# Nanobody variants against a Caudoviricetes coil containing protein

The target was a coil containing protein from unclassified Caudoviricetes.

Target sequence: MKDYLAMMLDGASMIMTGNGKYHILYKGVKHELDVFDASRIRKHPSIKKSRSNVWVQRKPRFRSGAQRYF

Starting nanobody, numbered sequentially along the chain: EVQLVESGGGLVRAGGSLRLSCAASLRTSSGYTIYMGWFRQDPGKEREFVAAINLNGGGTSYPDSVKGRFTISKDNARNAVYLQMNNLKPEDTAVYYCAVLYLNIYGYDDFEYWGQGTQVTVSS

Here is the predicted structure of the unmutated complex.
Amino acid sequence: MKDYLAMMLDGASMIMTGNGKYHILYKGVKHELDVFDASRIRKHPSIKKSRSNVWVQRKPRFRSGAQRYF
Amino acid sequence: EVQLVESGGGLVRAGGSLRLSCAASLRTSSGYTIYMGWFRQDPGKEREFVAAINLNGGGTSYPDSVKGRFTISKDNARNAVYLQMNNLKPEDTAVYYCAVLYLNIYGYDDFEYWGQGTQVTVSS
């Protein structure tokens, strides 16, 4: 799969199962990925841990004031 | 500082077998799960995942392209892993790289280390 990060930034979830394996759920399709790719996804600045075993994109937030950040 | 040394590559006819070895100078570190794995790369193509093993628990992982033909194993006393490659096919021809991943149990400070590679050539 060419670009897991692009899937994540398009709303996918990365999920770790109980056996320490990872997959990305994107548009209803399960994409298995190796632990090295999973490591790169979960430490990416645009990705956050949503639950103990789930990672999702960091959504930009609007704050009162002049700035908008991811 | 982690150092990785691959060995065992070479030329083999289709249907044959090779065993790759990777010796690593690992340091234990609490808070990390350590994986070792193998990747391969043809010139001009992206690296392809081949196998990984969890050094703490022994769990293994393979893509469908090598399942049943390749087996990764570990020797914790030597901090080494082996890739037994059976029933080799010409499409298995590639440079094979050993890799180590220190995976932080809390998901923040992971580290990857890579070897320089060993050539495997499978002739028809």

All structures and binding outcomes below were computed, and none was measured in an experiment.

## Variant 1

Four mutations, Tyr35 to Phe (CDR1), Asn54 to Asp (CDR2), and Ile105 to Pro and Tyr106 to Asp (CDR3), gave stronger predicted binding than the start. Tyr35 had packed only on target Val35, whereas Phe35, lacking the hydroxyl, also reached target Asn19 and Gly20. Asp54 gained a hydrogen bond to that asparagine. Pro105 barely met the target and Asp106 held no steady contact, but nearby binder Tyr108 now lay against target Arg42 and Lys43. No single mutation could be credited, and all four entered the working design.

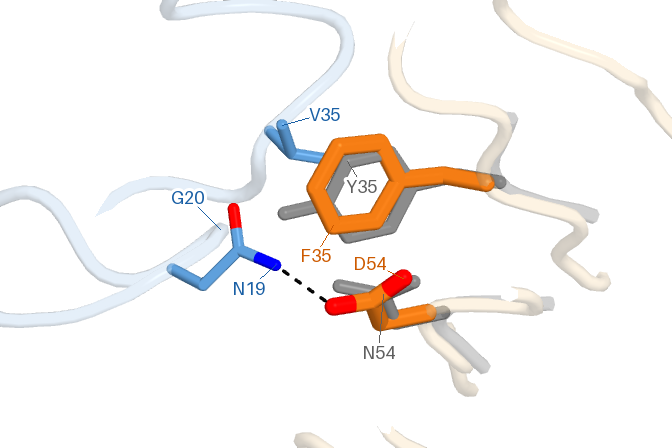
Tyr35 to Phe and Asn54 to Asp, with old side chains gray, new ones orange, and target Asn19, Gly20 and Val35 blue. Dashes in these pictures mark polar contacts in a single prediction; the discussion ignores those that don't recur across predictions.

## Variant 2

Ser61 to Thr in CDR2, with Ala99 to Leu, Gly107 to Pro and Glu112 to Tyr in CDR3, was far inferior by the score and was discarded. No reliable pose emerged. Leucine may have crowded target Phe36, where the small Ala99 had fitted. Tyrosine could not replace the salt bridge from Glu112 to target Arg40, and proline may have distorted the backbone that had hydrogen-bonded to target Arg42.

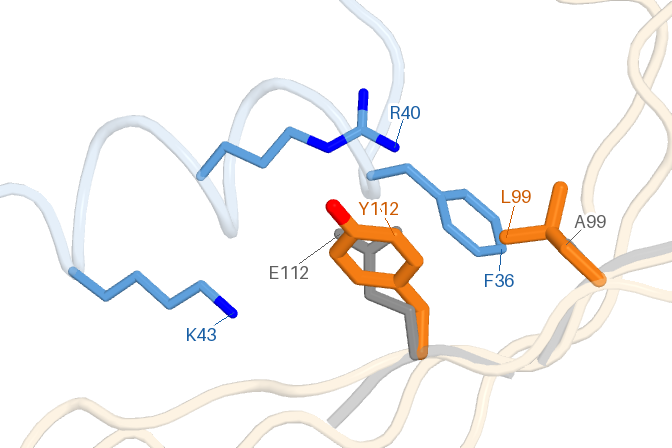
Glu112 to Tyr and Ala99 to Leu, overlaid on the earlier pose, near target Phe36, Arg40 and Lys43.

## Variant 3

With Leu103 to Ser and Tyr108 to Asp, both in CDR3, the nanobody was more likely to bind, by the model. Ser103 hydrogen-bonded to target Arg42, on which leucine had only packed. Asp108 gave up most of the tyrosine's contact but placed negative charge near target Arg42 and Lys43. Binder Pro105 settled on target Met16 and Trp55, and binder Asp106 paired with target Lys49, although the contacts with target Asn19 and Gly20 lapsed. Small polar groups probably suited this basic patch, and the pair joined the working design.

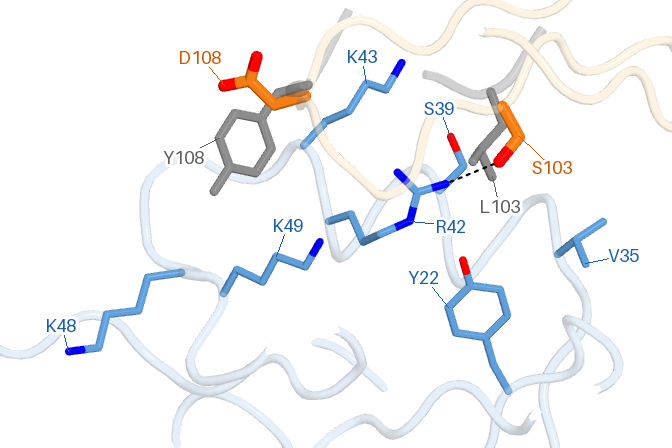
Tyr108 to Asp and Leu103 to Ser near target Ser39, Arg42, Lys43 and Lys49.

## Variant 4

Gly107 to Leu and Asp108 to Tyr weakened predicted binding and were not kept. Leu107 lost the glycine's faint contact with the target, while Tyr108 merely brushed target Arg42, Lys43 and Lys49. Framework Glu46 of the binder also left target Met1. The added bulk brought no firm packing, and removing a charge beside basic residues may have been costly.

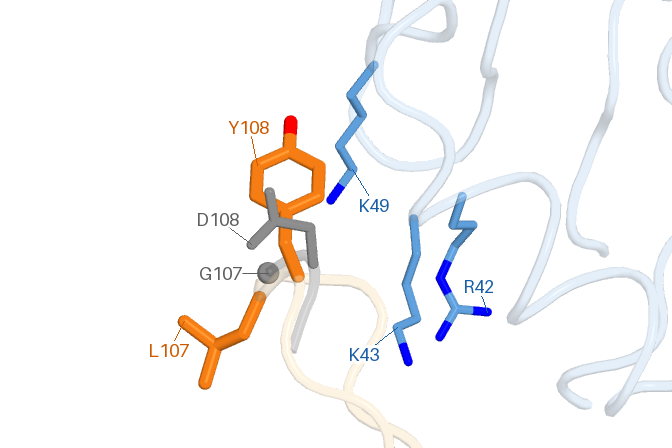
Asp108 to Tyr and Gly107 to Leu beside target Arg42, Lys43 and Lys49.

## Variant 5

Pro105 to Leu and Gly107 to Ser proved superior by the score and were carried into the working design. Leu105 kept the proline's packing on target Met16 and Trp55 and its backbone hydrogen bond to target Lys49, and it also reached target Arg42. Ser107 made no lasting contact. In the binder, Asp106 lost its salt bridge, but Phe35 regained target Asn19 and Gly20. Asp108 now packed and formed a salt bridge with target Arg42 and hydrogen-bonded to target Trp55. The longer leucine may have filled this partly hydrophobic site better.

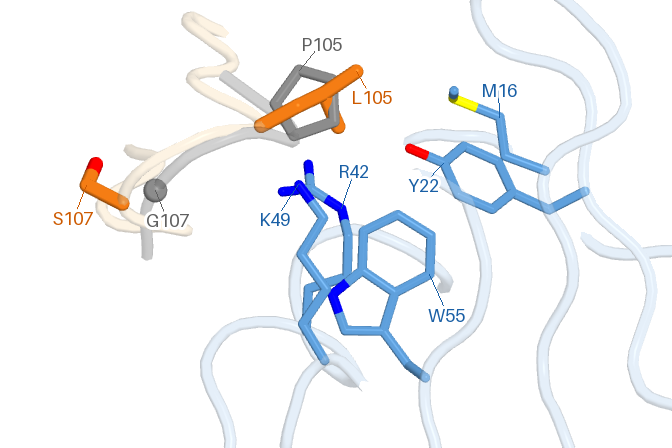
Pro105 to Leu and Gly107 to Ser near target Met16, Arg42, Lys49 and Trp55.

## Variant 6

The model rated Asp54 to Tyr, Asn104 to Ile, Leu105 to Met and Asp108 to Val as far less likely to bind, and the set was dropped. The complex could not be placed with confidence. Binder Asp54 and Asn104 had been marginal at the interface, but Leu105 and Asp108 had been central. Valine could supply neither the aspartate's salt bridge nor its hydrogen bond, one plausible cause among four.

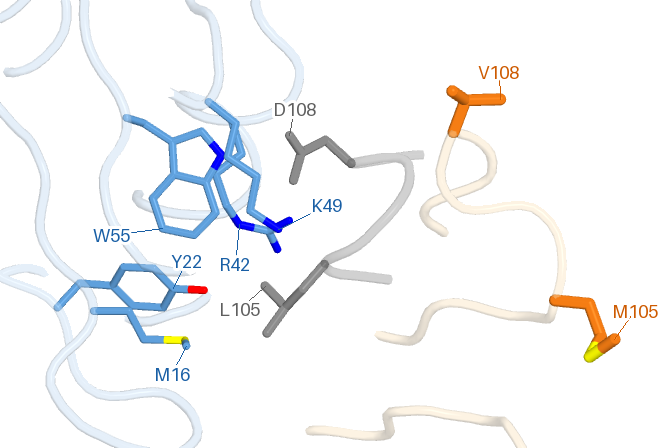
Leu105 to Met and Asp108 to Val, overlaid on the earlier pose, near target Met16, Arg42 and Trp55.

## Variant 7

Gly37 to Asn in CDR1, with Leu101 to Lys, Asp108 to Thr and Asp110 to Glu in CDR3, made predicted binding far weaker and was rejected. No dependable pose remained. Leu101 had covered Val35, Phe36 and Ser39 of the target helix, a largely nonpolar patch probably ill suited to lysine. Both aspartates had paired with target Arg42, and the mutations removed one charge and lengthened the other side chain.

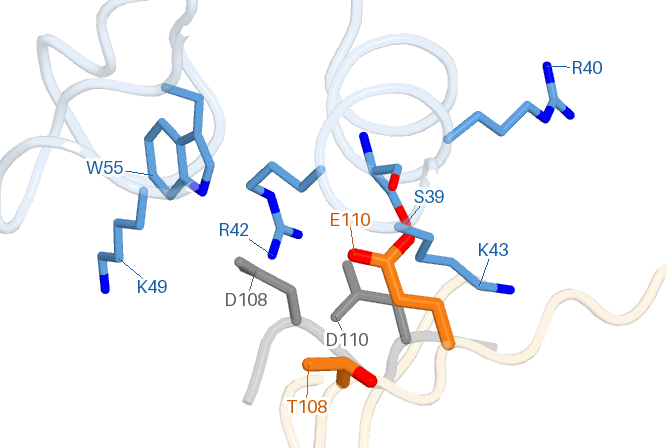
Asp110 to Glu and Asp108 to Thr, overlaid on the earlier pose, near target Ser39, Arg42 and Lys43.

## Variant 8

Asp110 to Thr and Glu112 to Met were inferior by the score, so the working design stood. Thr110 kept the hydrogen bonds to target Ser39 and Lys43 but lost the salt bridge to target Arg42. Met112 packed on target Phe36 and Arg40, without the glutamate's salt bridge to the latter. Binder Leu105 also slipped off target Arg42 and Trp55. A new pairing of binder Asp108 with target Lys49 apparently did not compensate.

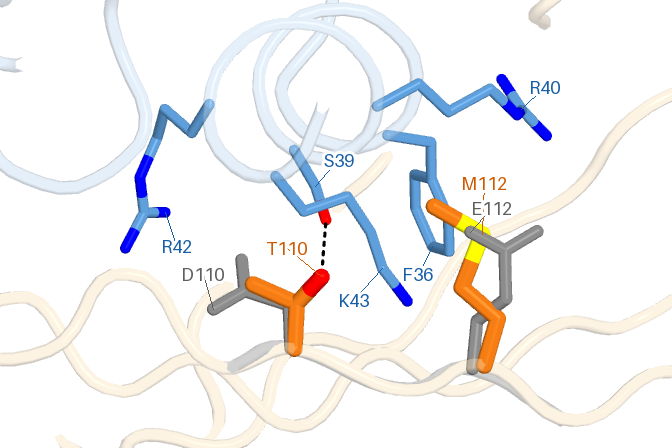
Asp110 to Thr and Glu112 to Met against target Phe36, Ser39, Arg40, Arg42 and Lys43.

## Variant 9

Predicted binding was weaker with Asp54 to Gln and Asp108 to Trp, and neither was retained. Gln54 grazed target Asn19, as the aspartate had. Trp108 made only faint contact with target Arg42 and Lys43, giving up the salt bridge and the hydrogen bond to target Trp55. Binder Asp106 paired again with target Lys49, but the losses at position 108 probably mattered more.

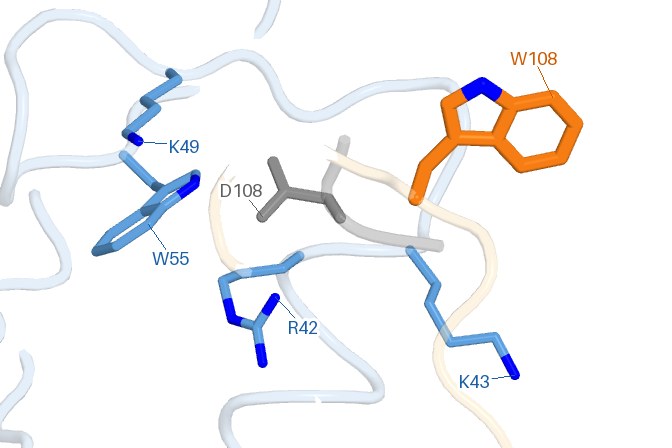
Asp108 to Trp near target Arg42, Lys43, Lys49 and Trp55.

## Variant 10

Leu105 to Pro and Asp108 to Gly left the nanobody less likely to bind, by the model, and were set aside. Pro105 still rested on target Met16 and Trp55 but fell short of target Arg42. Gly108, with no side chain, only skimmed target Lys43. The arginine thus lost two partners, which the returning salt bridge from binder Asp106 to target Lys49 seemingly could not offset.

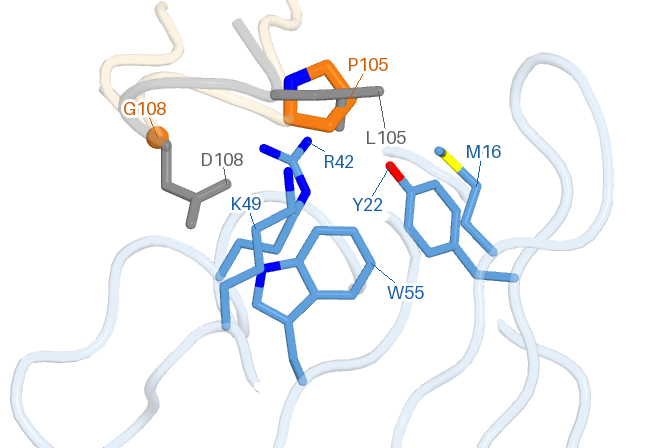
Leu105 to Pro and Asp108 to Gly near target Met16, Arg42 and Trp55.

## Variant 11

Phe35 to Tyr with Asp108 to Gly scored as inferior, leaving the working design unchanged. Tyr35 kept target Val35 but lost the phenylalanine's packing on the target loop at Asn19 and Gly20. Gly108 again forfeited the contacts with target Arg42 and Trp55. Either loss could have been responsible.

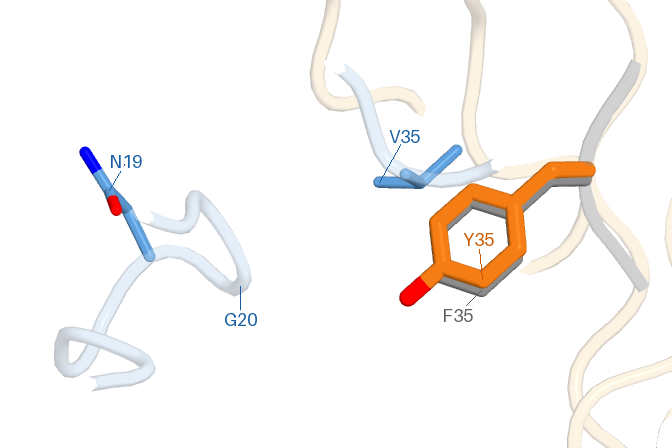
Phe35 to Tyr beside target Asn19, Gly20 and Val35.

## Variant 12

Phe35 to Leu, Ser103 to Tyr, Asp106 to Glu and Asp108 to Ser produced much weaker predicted binding and were abandoned. The pose was too uncertain to interpret. Ser103 and Asp108 had both made polar contacts with target Arg42. Tyrosine may have been too large for the first role, and serine lacked the charge for the second. The aromatic ring on target Val35 was also gone.

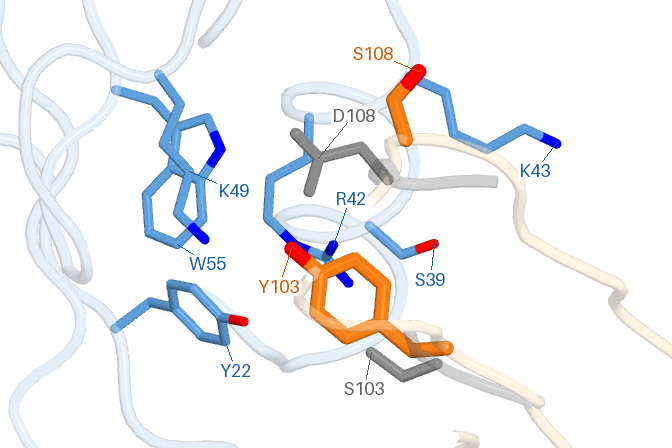
Asp108 to Ser and Ser103 to Tyr, overlaid on the earlier pose, near target Ser39, Arg42 and Trp55.

## Variant 13

By the model, Phe35 to Tyr with Glu112 to His was less likely to bind, and it was not adopted. This time Tyr35 hydrogen-bonded to target Asn19 and the backbone of target Gly20, while packing on target Gly20 and Val35. His112 packed on target Phe36 and Arg40 and hydrogen-bonded to target Ser39. These gains did not explain the result, but the lost salt bridge from Glu112 to target Arg40 may have outweighed them.

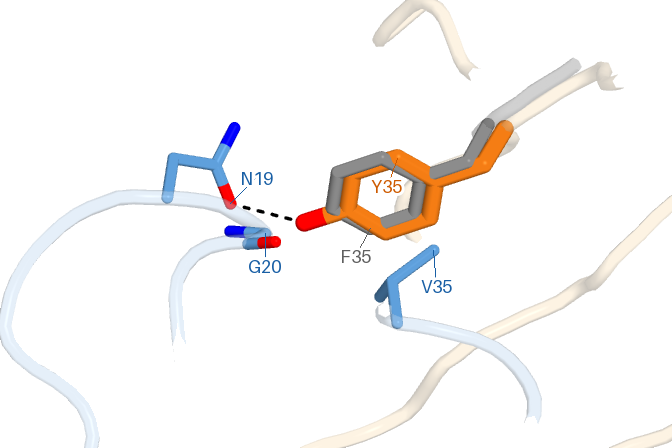
Phe35 to Tyr with target Asn19, Gly20 and Val35.

## Variant 14

Asp106 to Tyr and Asp108 to Glu weakened predicted binding and went no further. Tyr106 lost the aspartate's slight contact with target Lys49. Glu108 preserved the packing on target Arg42 and the hydrogen bond to target Trp55, but not the salt bridge. Side-chain length may therefore matter here as well as charge, although position 106 also lost its acid.

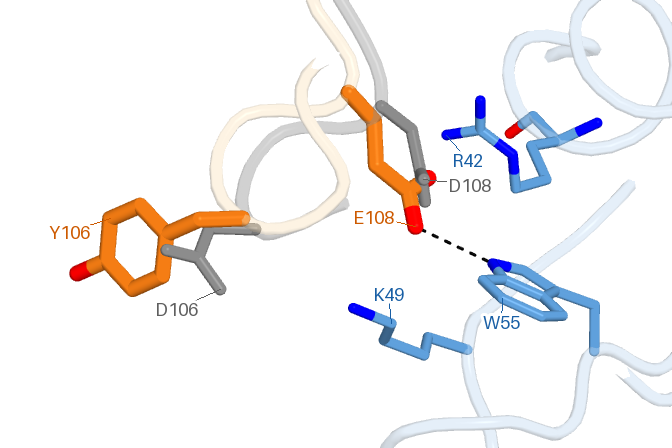
Asp108 to Glu and Asp106 to Tyr near target Arg42, Lys49 and Trp55.

## Variant 15

Ser61 to Phe with Leu101 to Tyr was far inferior by the score and was discarded. The nanobody adopted a different pose. Tyr101 left the target helix for target Pro60, Arg61 and Phe62, while Phe61 packed on target Gln57, Pro60 and Phe70, far in sequence from the serine's faint contact at target Lys21. One or both rings may have been too bulky for the original interface.

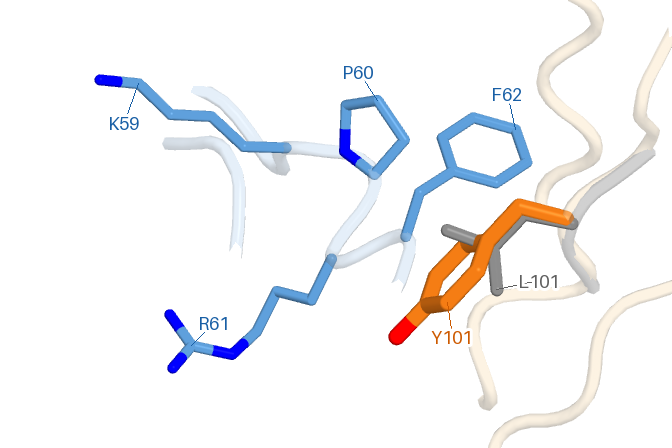
Leu101 to Tyr, with the old binder overlaid on the new pose, near target Pro60, Arg61 and Phe62.

## Variant 16

Phe35 to Ile, Asp54 to Ser, Leu105 to Arg and Glu112 to Ile made binding far less likely, by the model, and none was kept. No convincing pose was found. Arginine would bring positive charge to a site flanked by target Arg42 and Lys49, where leucine had packed. The isoleucines removed the ring on target Val35 and the salt bridge to target Arg40. These effects could not be separated.

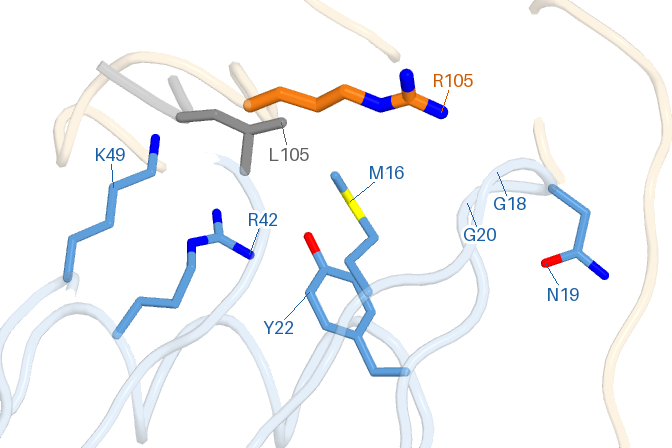
Leu105 to Arg near target Met16, Tyr22, Arg42 and Lys49.

## Variant 17

Predicted binding was far weaker with Ala99 to Ser and Leu101 to Tyr, and the working design was retained. The model settled on no trustworthy pose. Both original residues had packed on target Phe36, and both replacements added a hydroxyl at that nonpolar surface. Every replacement of Leu101 had fared very poorly, suggesting a close fit, though none was tested alone.

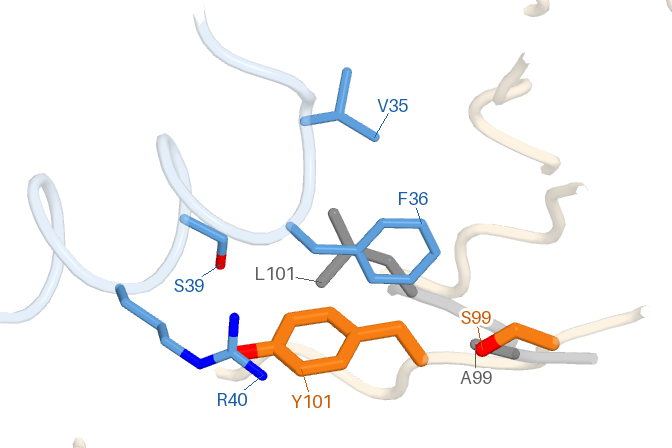
Leu101 to Tyr and Ala99 to Ser near target Val35, Phe36, Ser39 and Arg40.

## The final design

Variant 5 was the best overall, with a confidently modelled interface and far stronger predicted binding than the start. It carried Tyr35 to Phe, Asn54 to Asp, Leu103 to Ser, Ile105 to Leu, Tyr106 to Asp, Gly107 to Ser and Tyr108 to Asp.

Final sequence: EVQLVESGGGLVRAGGSLRLSCAASLRTSSGYTIFMGWFRQDPGKEREFVAAIDLNGGGTSYPDSVKGRFTISKDNARNAVYLQMNNLKPEDTAVYYCAVLYSNLDSDDDFEYWGQGTQVTVSS

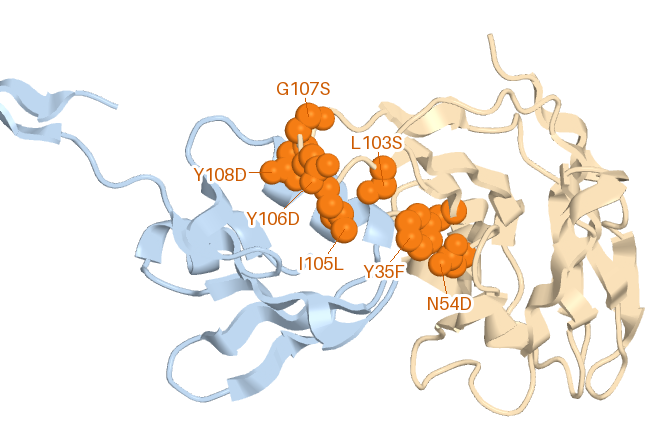
The final complex, with the target pale blue, the binder pale orange and side chains differing from the start as orange spheres.

## What the target wants

The predictions favored compact nonpolar contacts beside well-placed acids, mostly from CDR3. Binder Ala99, Leu101 and framework Phe39 covered target Phe36. Binder Phe35 bridged target Val35 and the Asn19–Gly20 loop, and binder Leu105 lay on target Met16 and Trp55. Target Arg42 was the polar hub, served by a small hydroxyl at binder position 103 and aspartates at 108 and 110, while binder Glu112 paired with target Arg40.

Since mutations always came in groups, each preference remained an inference. The predictions disfavored removing or lengthening those acids, adding bulk or polarity at binder positions 99 and 101, and placing positive charge at 101 or 105.